# Reading the ClpS Adapter Site Through Successive Changes to a Nanobody

One tryptophan gives this site its character: a broad aromatic side chain at the end of a helix, with an arginine on either side of it in the sequence. It belongs to the target, the ATP-dependent Clp protease adapter protein ClpS from Verrucomicrobiota. ClpS proteins help deliver substrates to the Clp protease. Around the tryptophan lie a tyrosine, a methionine and a lysine on helices, and a loop that carries an aspartate and a valine.

The binder is a nanobody. Both the structures and the verdicts on binding are computed, the latter from how the modelled interfaces score; nothing here is measured.

Target sequence: MAFDNASSTLSSPLLEEKTELDEQLGTPWKVIVLNDPVNLMNYVVMVFKKVFGYNDTKATKHMMEVHEQGKSVLWVGEREQAENYAYQLQRWRLQTILEKDD

Starting binder sequence: QVQLVESGGGLVQAGGSLRLSCAASGSISNFFFMGWYRQAPGKQRELVAVISSGGRTLYADSVEGRSTISSDNAKNTVYLQLSSLKPEDTAVYYCNALGLGVEDPNDPEDYWGQGTQVTVSS

Modelled complex:
Amino acid sequence: MAFDNASSTLSSPLLEEKTELDEQLGTPWKVIVLNDPVNLMNYVVMVFKKVFGYNDTKATKHMMEVHEQGKSVLWVGEREQAENYAYQLQRWRLQTILEKDD
Amino acid sequence: QVQLVESGGGLVQAGGSLRLSCAASGSISNFFFMGWYRQAPGKQRELVAVISSGGRTLYADSVEGRSTISSDNAKNTVYLQLSSLKPEDTAVYYCNALGLGVEDPNDPEDYWGQGTQVTVSS
């Protein structure tokens, strides 16, 4: 749970042994935010704007996806940057996972 | 700059109740979340309860049904009411708050109290 990691890195992305090689070949990674019963909609929009620099419209669309569908893919790209975004989102207490985009 | 001071810990018999208080040196309405964590000897710190500025709450499974977190904005204080206490609840209880970073508002900032000991005897 995101609140258990009040000052730490991602708590449990399971990385496959081939992940580093795939990243070197340009295989992108998805940064995914999951719904959480404590996070308010306006708070989530604020965090998306602060972490990704999204405008109100884009941040609100992602927030609505999290609320209505249980998750949203916020960003896709190379692994090191994806890990950086996930770290930032967890500092804001958003439940965040990383998935390889096959 | 913001200080959090816990109080209300102590020795209590199993089955008893305690109310922990966390007084903030500034307005608690400026925080996105306030909450309580606990750490027993030799164990990792774990969440107990959190309350958002909008009043939503979340409780760890281990205290669900036995605890209530609440806030009093006028007193800048967050409370944790614990009931039906068990020896397993023995731990140091820490208050935590999350707000905007002072130097960079695009970063959050955590505040922690010094902790208050709760000891539950048989």

Residues are numbered sequentially along each chain as shown, not by an antibody scheme. In the starting model, the binder's Phe32 and Phe33 (CDR1) and its Leu98 and Leu100 (CDR3) cover the target's Val38, Tyr43, Met46 and Trp92. The binder's Asp107 and Asp110 form salt bridges with the target's Arg91 and Arg93. Each variant below is compared with the current lead, which at first is this starting design.

## 1. Lysine in place of Leu98

If the binder is given lysine in place of Leu98, it will likely bind the target far worse. Leu98 sits in CDR3 and rests against the target's Trp92 and Arg93. With lysine, the model no longer settles on a binding pose. A likely reason is charge: the new side chain is positive, and so are the neighbouring arginines. The current lead stays.

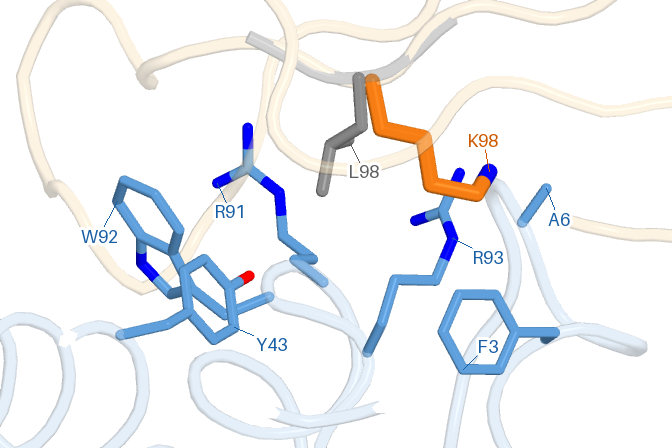
Lysine in place of the binder's Leu98 (old side chain gray, new one orange), laid onto the earlier pose, with target residues including Tyr43, Trp92 and Arg93 in blue. These views use one predicted model apiece and draw its polar contacts as dashes; the text counts only contacts that most of the models share.

## 2. Threonine in place of Leu98

The affinity of the variant with threonine in place of Leu98 probably sinks far below the current lead. The same leucine contacts with the target's Trp92 and Arg93 are at stake, and again no reliable pose emerges. Threonine carries no charge, but it is smaller and more polar than leucine, so it probably covers the tryptophan less well. The lead is unchanged.

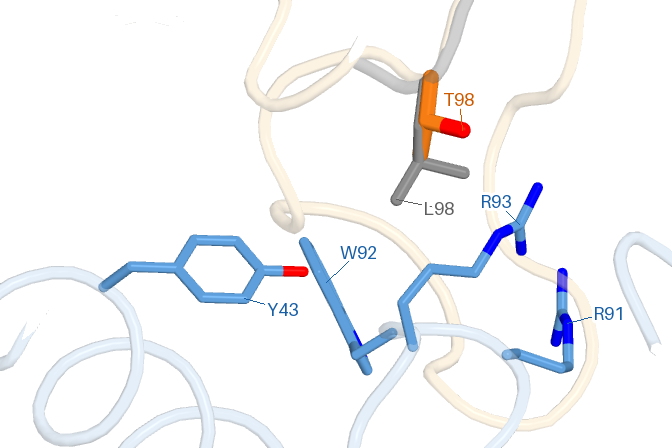
Threonine in place of the binder's Leu98, laid onto the earlier pose, near the target's Tyr43, Arg91, Trp92 and Arg93.

## 3. Glutamine in place of Arg56, glutamate in place of Pro105, glycine in place of Asn106

Across CDR2 and CDR3, glutamine in place of Arg56, glutamate in place of Pro105 and glycine in place of Asn106 together are predicted to weaken binding to the target severely. In the lead, Arg56 lies against the target's Val38 and Leu40 and hydrogen-bonds to the backbone of Asn39. Pro105 offers a backbone hydrogen bond to the target's Lys50, which Asn106 also touches. The variant yields no dependable pose, and the three changes cannot be told apart. The lead stays.

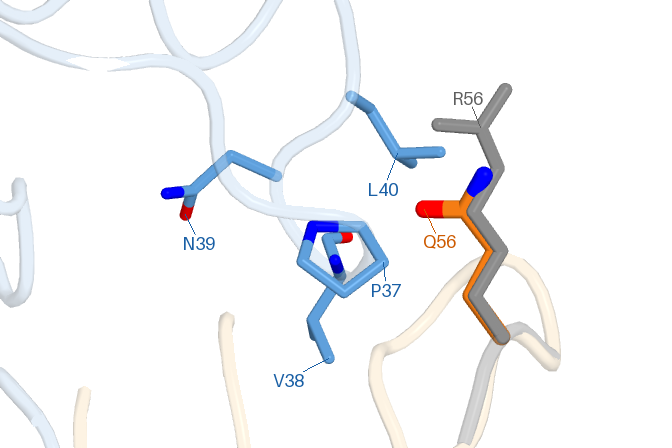
Glutamine in place of the binder's Arg56, laid onto the earlier pose, near the target's Pro37, Val38, Asn39 and Leu40.

## 4. Glutamate in place of Phe33

If the binder is given glutamate in place of Phe33, it will likely bind the target far worse. Phe33, in CDR1, packs against the target's Phe3, Val38, Tyr43 and Arg93. The model finds no convincing pose for the variant. Glutamate is charged and lacks an aromatic ring, which probably suits the valine and tyrosine poorly, even with an arginine nearby. The lead is kept.

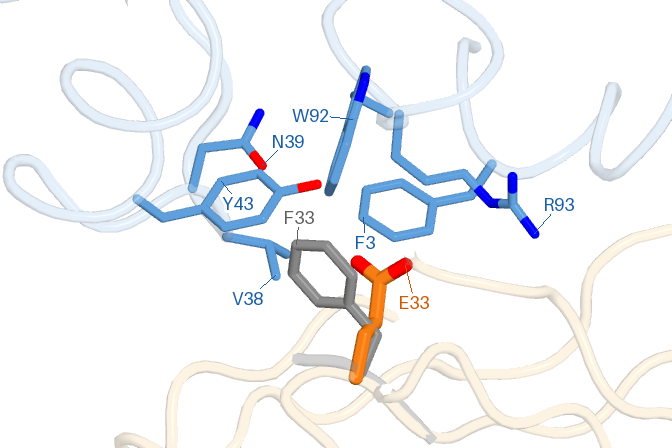
Glutamate in place of the binder's Phe33, laid onto the earlier pose, near target residues including Val38, Tyr43 and Arg93.

## 5. Tryptophan in place of Phe33

The affinity of the variant with tryptophan in place of Phe33 probably sinks far below the current lead. This change keeps an aromatic side chain where phenylalanine met the target's Val38 and Tyr43, yet the predicted pose is again unreliable. Tryptophan is larger, so the space at this position may be too tight for it. The lead does not change.

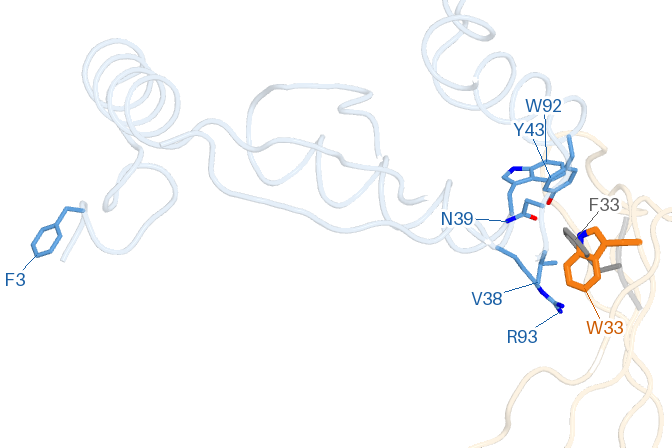
Tryptophan in place of the binder's Phe33, near target residues including Val38, Tyr43 and Trp92.

## 6. Glutamine in place of Asp107

In CDR3, glutamine in place of Asp107 is predicted to leave binding to the target about as it is. Asp107 forms a salt bridge with the target's Arg91; glutamine replaces it with a hydrogen bond to the same arginine. Elsewhere, the binder's Asn96 and Asn106 gain hydrogen bonds to the target's Arg93 and Lys50, while Phe33 and Tyr37 lose contacts with Phe3. These gains and losses may roughly cancel. The starting design remains the lead.

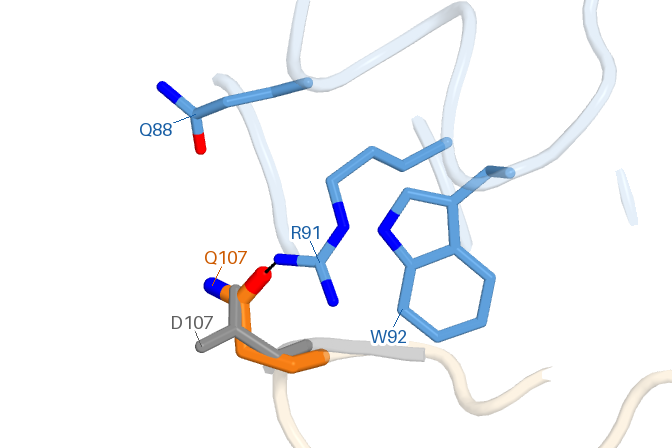
Glutamine in place of the binder's Asp107, near the target's Gln88, Arg91 and Trp92.

## 7. Threonine in place of Arg56, lysine in place of Leu58, glutamate in place of Asp110

If the binder is given threonine in place of Arg56, lysine in place of Leu58 and glutamate in place of Asp110, it will likely bind the target better. Thr56 hydrogen-bonds to the backbone of the target's Val38, where Arg56 had reached that of Asn39. Leu58 had touched the target's Met1 and Val38; Lys58 keeps the valine and adds a salt bridge with Asp36, a sensible pairing of opposite charges. Glu110 preserves the salt bridge with the target's Arg93. The credit belongs to the set, not to any one change. All three carry forward in the new lead.

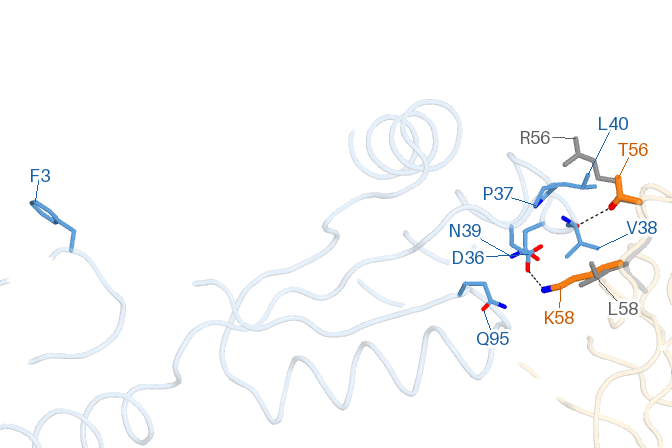
Threonine in place of the binder's Arg56 and lysine in place of its Leu58, near target residues including Asp36, Val38 and Asn39.

## 8. Aspartate in place of Asn106

The affinity of the variant with aspartate in place of Asn106 probably sinks far below the current lead. Asn106, in CDR3, hydrogen-bonds to the target's Lys50, and aspartate turns this into a salt bridge. That looks favourable on paper. The only loss seen is some packing of the binder's Lys58 on the target's Asp36, which hardly accounts for so large a drop. The lead stays.

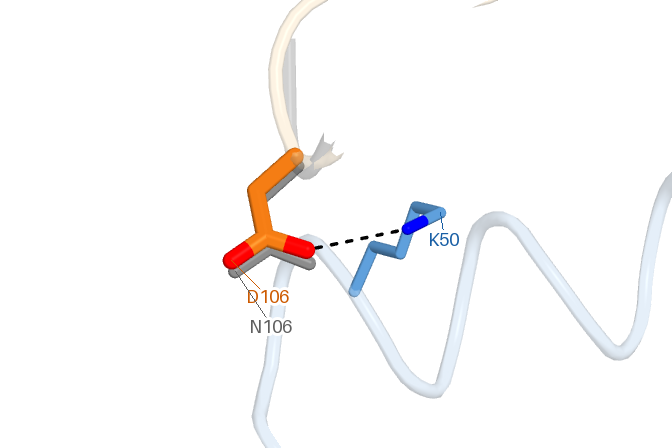
Aspartate in place of the binder's Asn106, near the target's Lys50.

## 9. Glutamate in place of Asp107

At the CDR3 position facing the target's Arg91, glutamate in place of Asp107 is predicted to strengthen binding to the target. Both side chains are negative and both form the salt bridge with that arginine. Glutamate is longer by one carbon, and the extra reach may suit the pairing, though the contacts themselves look the same. Glu107 joins Thr56, Lys58 and Glu110 in the new lead.

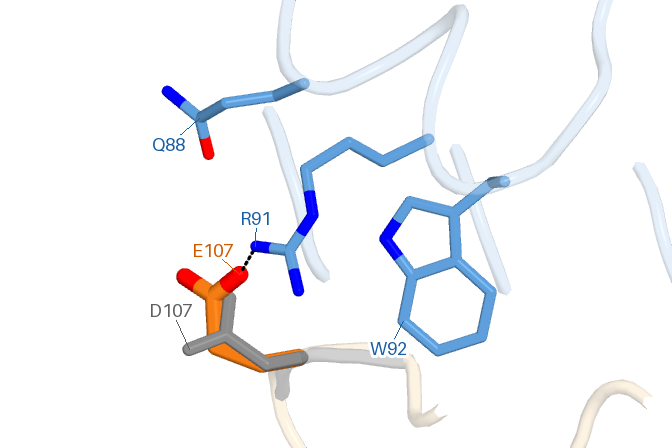
Glutamate in place of the binder's Asp107, near the target's Gln88, Arg91 and Trp92.

## 10. Alanine in place of Thr57

If the binder is given alanine in place of Thr57, it will likely bind the target no differently. Thr57, in CDR2, makes only marginal contact with the target's Val38, and so does alanine. The neighbouring Thr56 loses its hydrogen bond to that valine's backbone, apparently at little cost. The lead is unchanged.

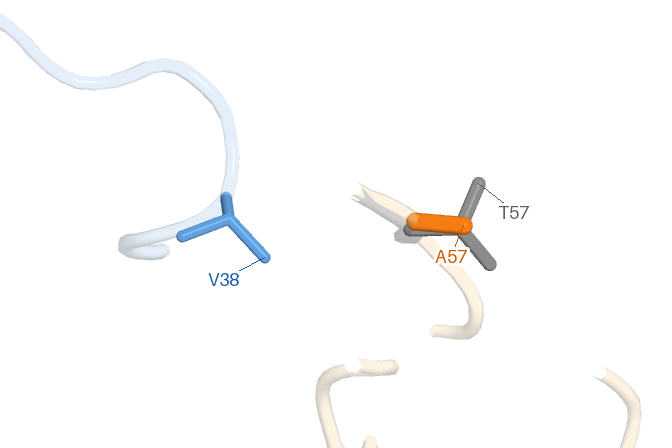
Alanine in place of the binder's Thr57, near the target's Val38.

## 11. Aspartate in place of Asn106, now beside Glu107

The affinity of the variant with aspartate in place of Asn106 probably stays level with the current lead. Here Asn106 only grazes the target's Lys50 and Trp92, and aspartate again forms a salt bridge with the lysine. The same change fell far short before Glu107 was present, so its effect seems to depend on the surroundings; the contacts do not show why. The lead remains.

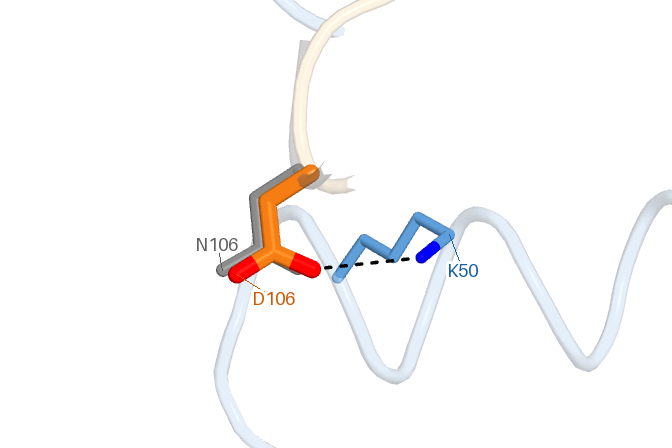
Aspartate in place of the binder's Asn106 in the lead carrying Glu107, near the target's Lys50.

## 12. Isoleucine in place of Leu98

In CDR3, isoleucine in place of Leu98 is predicted to weaken binding to the target severely. Isoleucine still meets the target's Trp92 and Arg93 and adds Tyr43, but the whole pose shifts. The binder's Phe32 loses Trp92, Thr56 loses its hydrogen bond to Val38, and Lys58 loses packing on Asp36. Isoleucine is as greasy as leucine but branched differently, so shape probably matters here as well as polarity. The lead stays.

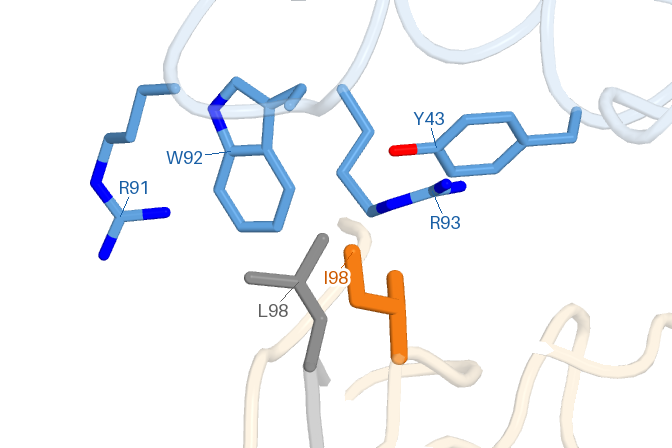
Isoleucine in place of the binder's Leu98, near the target's Tyr43, Arg91, Trp92 and Arg93.

## 13. Tyrosine in place of Phe33, tyrosine in place of Thr56, leucine in place of Asn106

If the binder is given tyrosine in place of both Phe33 and Thr56, and leucine in place of Asn106, it will likely bind the target far worse. Tyr33 keeps the packing on the target's Val38 and Tyr43 and gains a hydrogen bond to Asn39. Tyr56 packs on Val38 and Leu40 but gives up the backbone hydrogen bond made by threonine. Leu106 rests on Lys50. The contacts do not explain the size of the drop, nor which change causes it. The lead is kept.

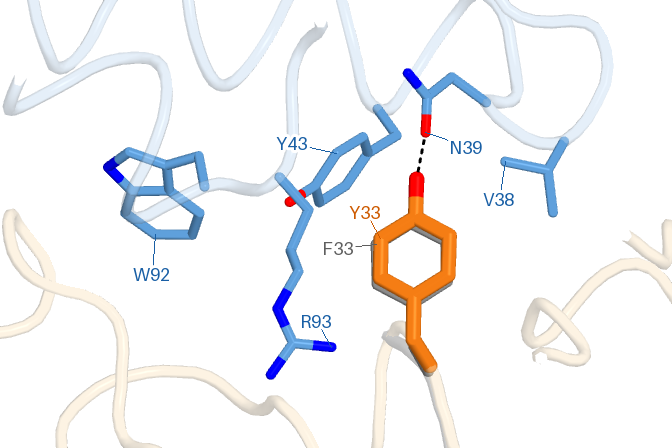
Tyrosine in place of the binder's Phe33, near the target's Val38, Asn39, Tyr43, Trp92 and Arg93.

## 14. Glutamine in place of Phe33

The affinity of the variant with glutamine in place of Phe33 probably sinks far below the current lead. Phe33 packs on the target's Val38 and Tyr43, and with glutamine the model loses any trustworthy pose. Glutamine is polar and has no ring, so it is probably a poor partner for these two residues. The lead does not change.

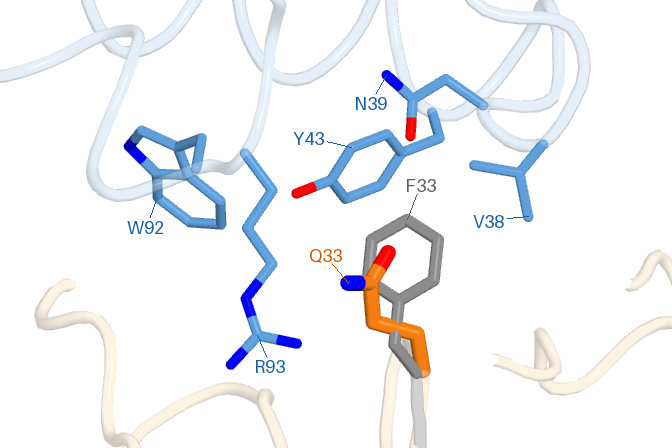
Glutamine in place of the binder's Phe33, laid onto the earlier pose, near target residues including Val38, Asn39 and Tyr43.

## 15. Glutamine in place of Leu98, tyrosine in place of Asn106, methionine in place of Pro108

Within CDR3, glutamine in place of Leu98, tyrosine in place of Asn106 and methionine in place of Pro108 together are predicted to weaken binding to the target severely. The binder moves to a different place on the target. Gln98 finds no lasting partner, Tyr106 lands on Lys30, Lys71 and Val73, and Met108 gives up the backbone hydrogen bond to Arg91 and the packing on Trp92 that Pro108 provided. The changes cannot be separated. The lead stays.

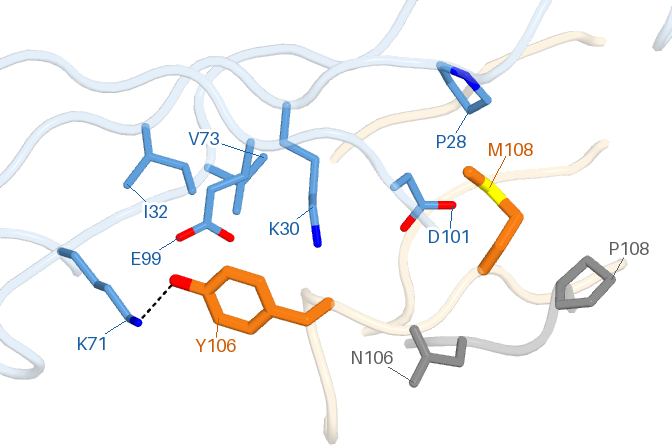
Tyrosine in place of the binder's Asn106 and methionine in place of its Pro108, with the old binder laid onto the new pose, near target residues including Lys30, Lys71 and Val73.

## 16. Asparagine in place of Ser53

If the binder is given asparagine in place of Ser53, it will likely bind the target better. Ser53, in CDR2, has no steady contact with the target, and the larger asparagine just reaches Leu40. So faint a touch does not fully explain the gain. Asn53 is carried forward in the new lead.

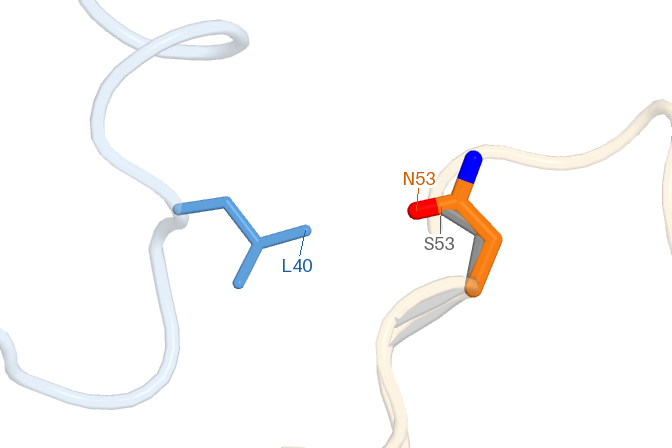
Asparagine in place of the binder's Ser53, near the target's Leu40.

## 17. Tyrosine in place of Asn96

The affinity of the variant with tyrosine in place of Asn96 probably sinks far below the current lead. Asn96, in CDR3, hydrogen-bonds to the target's Arg93. With tyrosine, no pose can be relied on. The new side chain is much bulkier, and probably does not fit where asparagine did. The lead is unchanged.

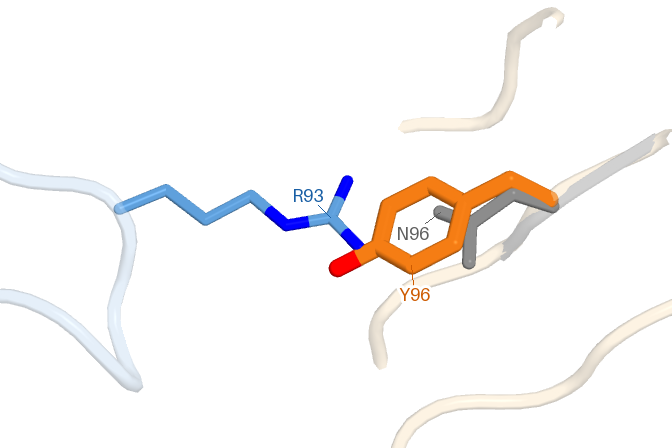
Tyrosine in place of the binder's Asn96, laid onto the earlier pose, near the target's Arg93.

## 18. Methionine in place of Lys58

In CDR2, methionine in place of Lys58 is predicted to weaken binding to the target severely. Lys58 packs on the target's Asp36 and Val38 and forms a salt bridge with the aspartate. Methionine has no charge to offer, and the model places the binder elsewhere, with Met58 against the target's Met41, Met63, Met64 and His67. Losing the charge pairing probably contributes. The lead stays.

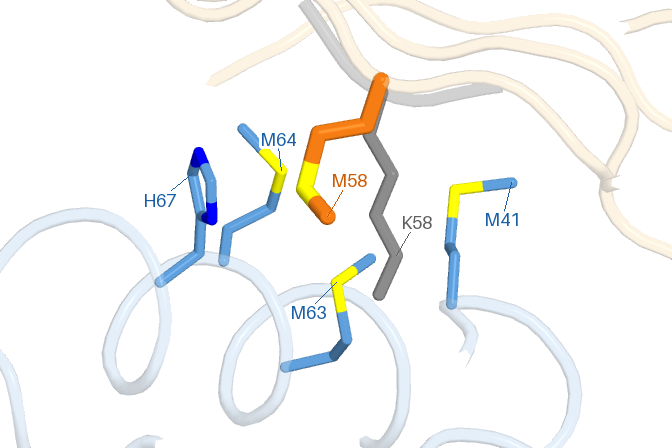
Methionine in place of the binder's Lys58, with the old binder laid onto the new pose, near the target's Met41, Met63, Met64 and His67.

## 19. Aspartate in place of Asn106, now beside Asn53

If the binder is given aspartate in place of Asn106, it will likely bind the target no differently. As before, a marginal contact with the target's Lys50 and Trp92 becomes a salt bridge with the lysine. The added charge pairing brings no predicted benefit, perhaps because the binder's Pro105 already engages that lysine through its backbone. The lead is kept.

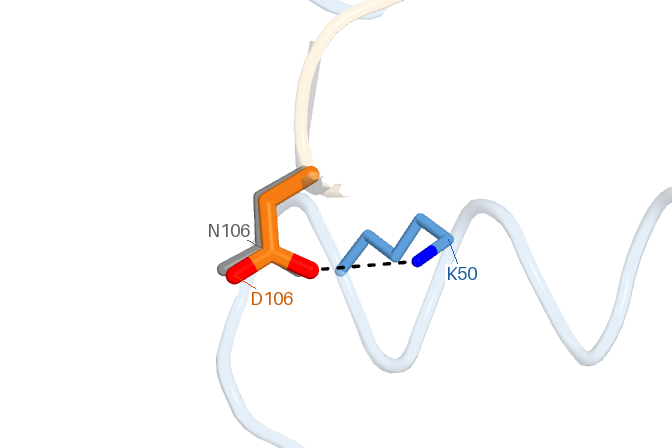
Aspartate in place of the binder's Asn106 in the lead carrying Asn53, near the target's Lys50.

## The final design

The overall best is the lead reached with asparagine at position 53. It differs from the start by Asn53, Thr56, Lys58, Glu107 and Glu110, and is predicted to bind far better than the starting design.

Final binder sequence: QVQLVESGGGLVQAGGSLRLSCAASGSISNFFFMGWYRQAPGKQRELVAVISNGGTTKYADSVEGRSTISSDNAKNTVYLQLSSLKPEDTAVYYCNALGLGVEDPNEPEEYWGQGTQVTVSS

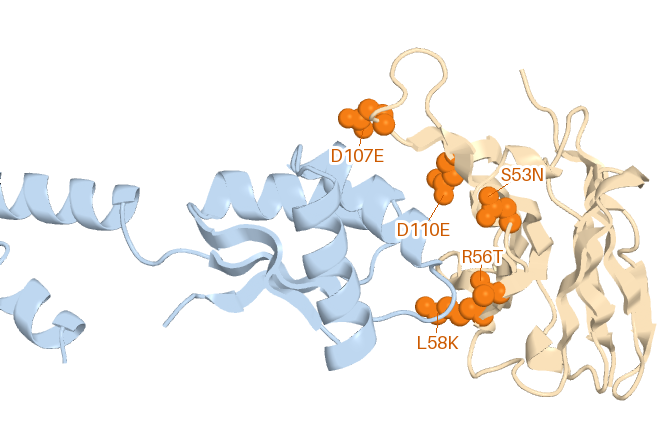
The whole final complex, with the target in pale blue, the binder in pale orange, and the side chains that differ from the start as orange spheres.

## What this target wants from a binder

The predictions favor a greasy core ringed by charges. At position 98 they favor leucine, set against the target's Trp92 and Arg93: lysine, threonine and isoleucine each fall far behind, as does a set containing glutamine. At position 33 they favor phenylalanine against Val38 and Tyr43. Glutamate, glutamine and tryptophan all fail there, and tyrosine fails in company with other changes. Phe32 and Leu100 complete this core but are never varied.

Around it, the predictions favor acidic side chains facing the target's arginines. Glutamate at 107 is preferred to aspartate for Arg91, while glutamine only matches aspartate. Glutamate at 110 serves Arg93, and lysine at 58 pairs with Asp36. Threonine at 56, lysine at 58 and glutamate at 110 arrive together, so their shares are unknown, although methionine at 58 is strongly disfavored. A small polar asparagine suits position 96, and asparagine at 53 helps for reasons that stay unclear.

Position 57 tolerates alanine. Aspartate at 106 gains a salt bridge with Lys50 but never a predicted improvement, and in one setting it costs a great deal. The predictions therefore advise against polar, charged or reshaped side chains in the core, against bulk at 96, and against counting a new contact as a gain in itself.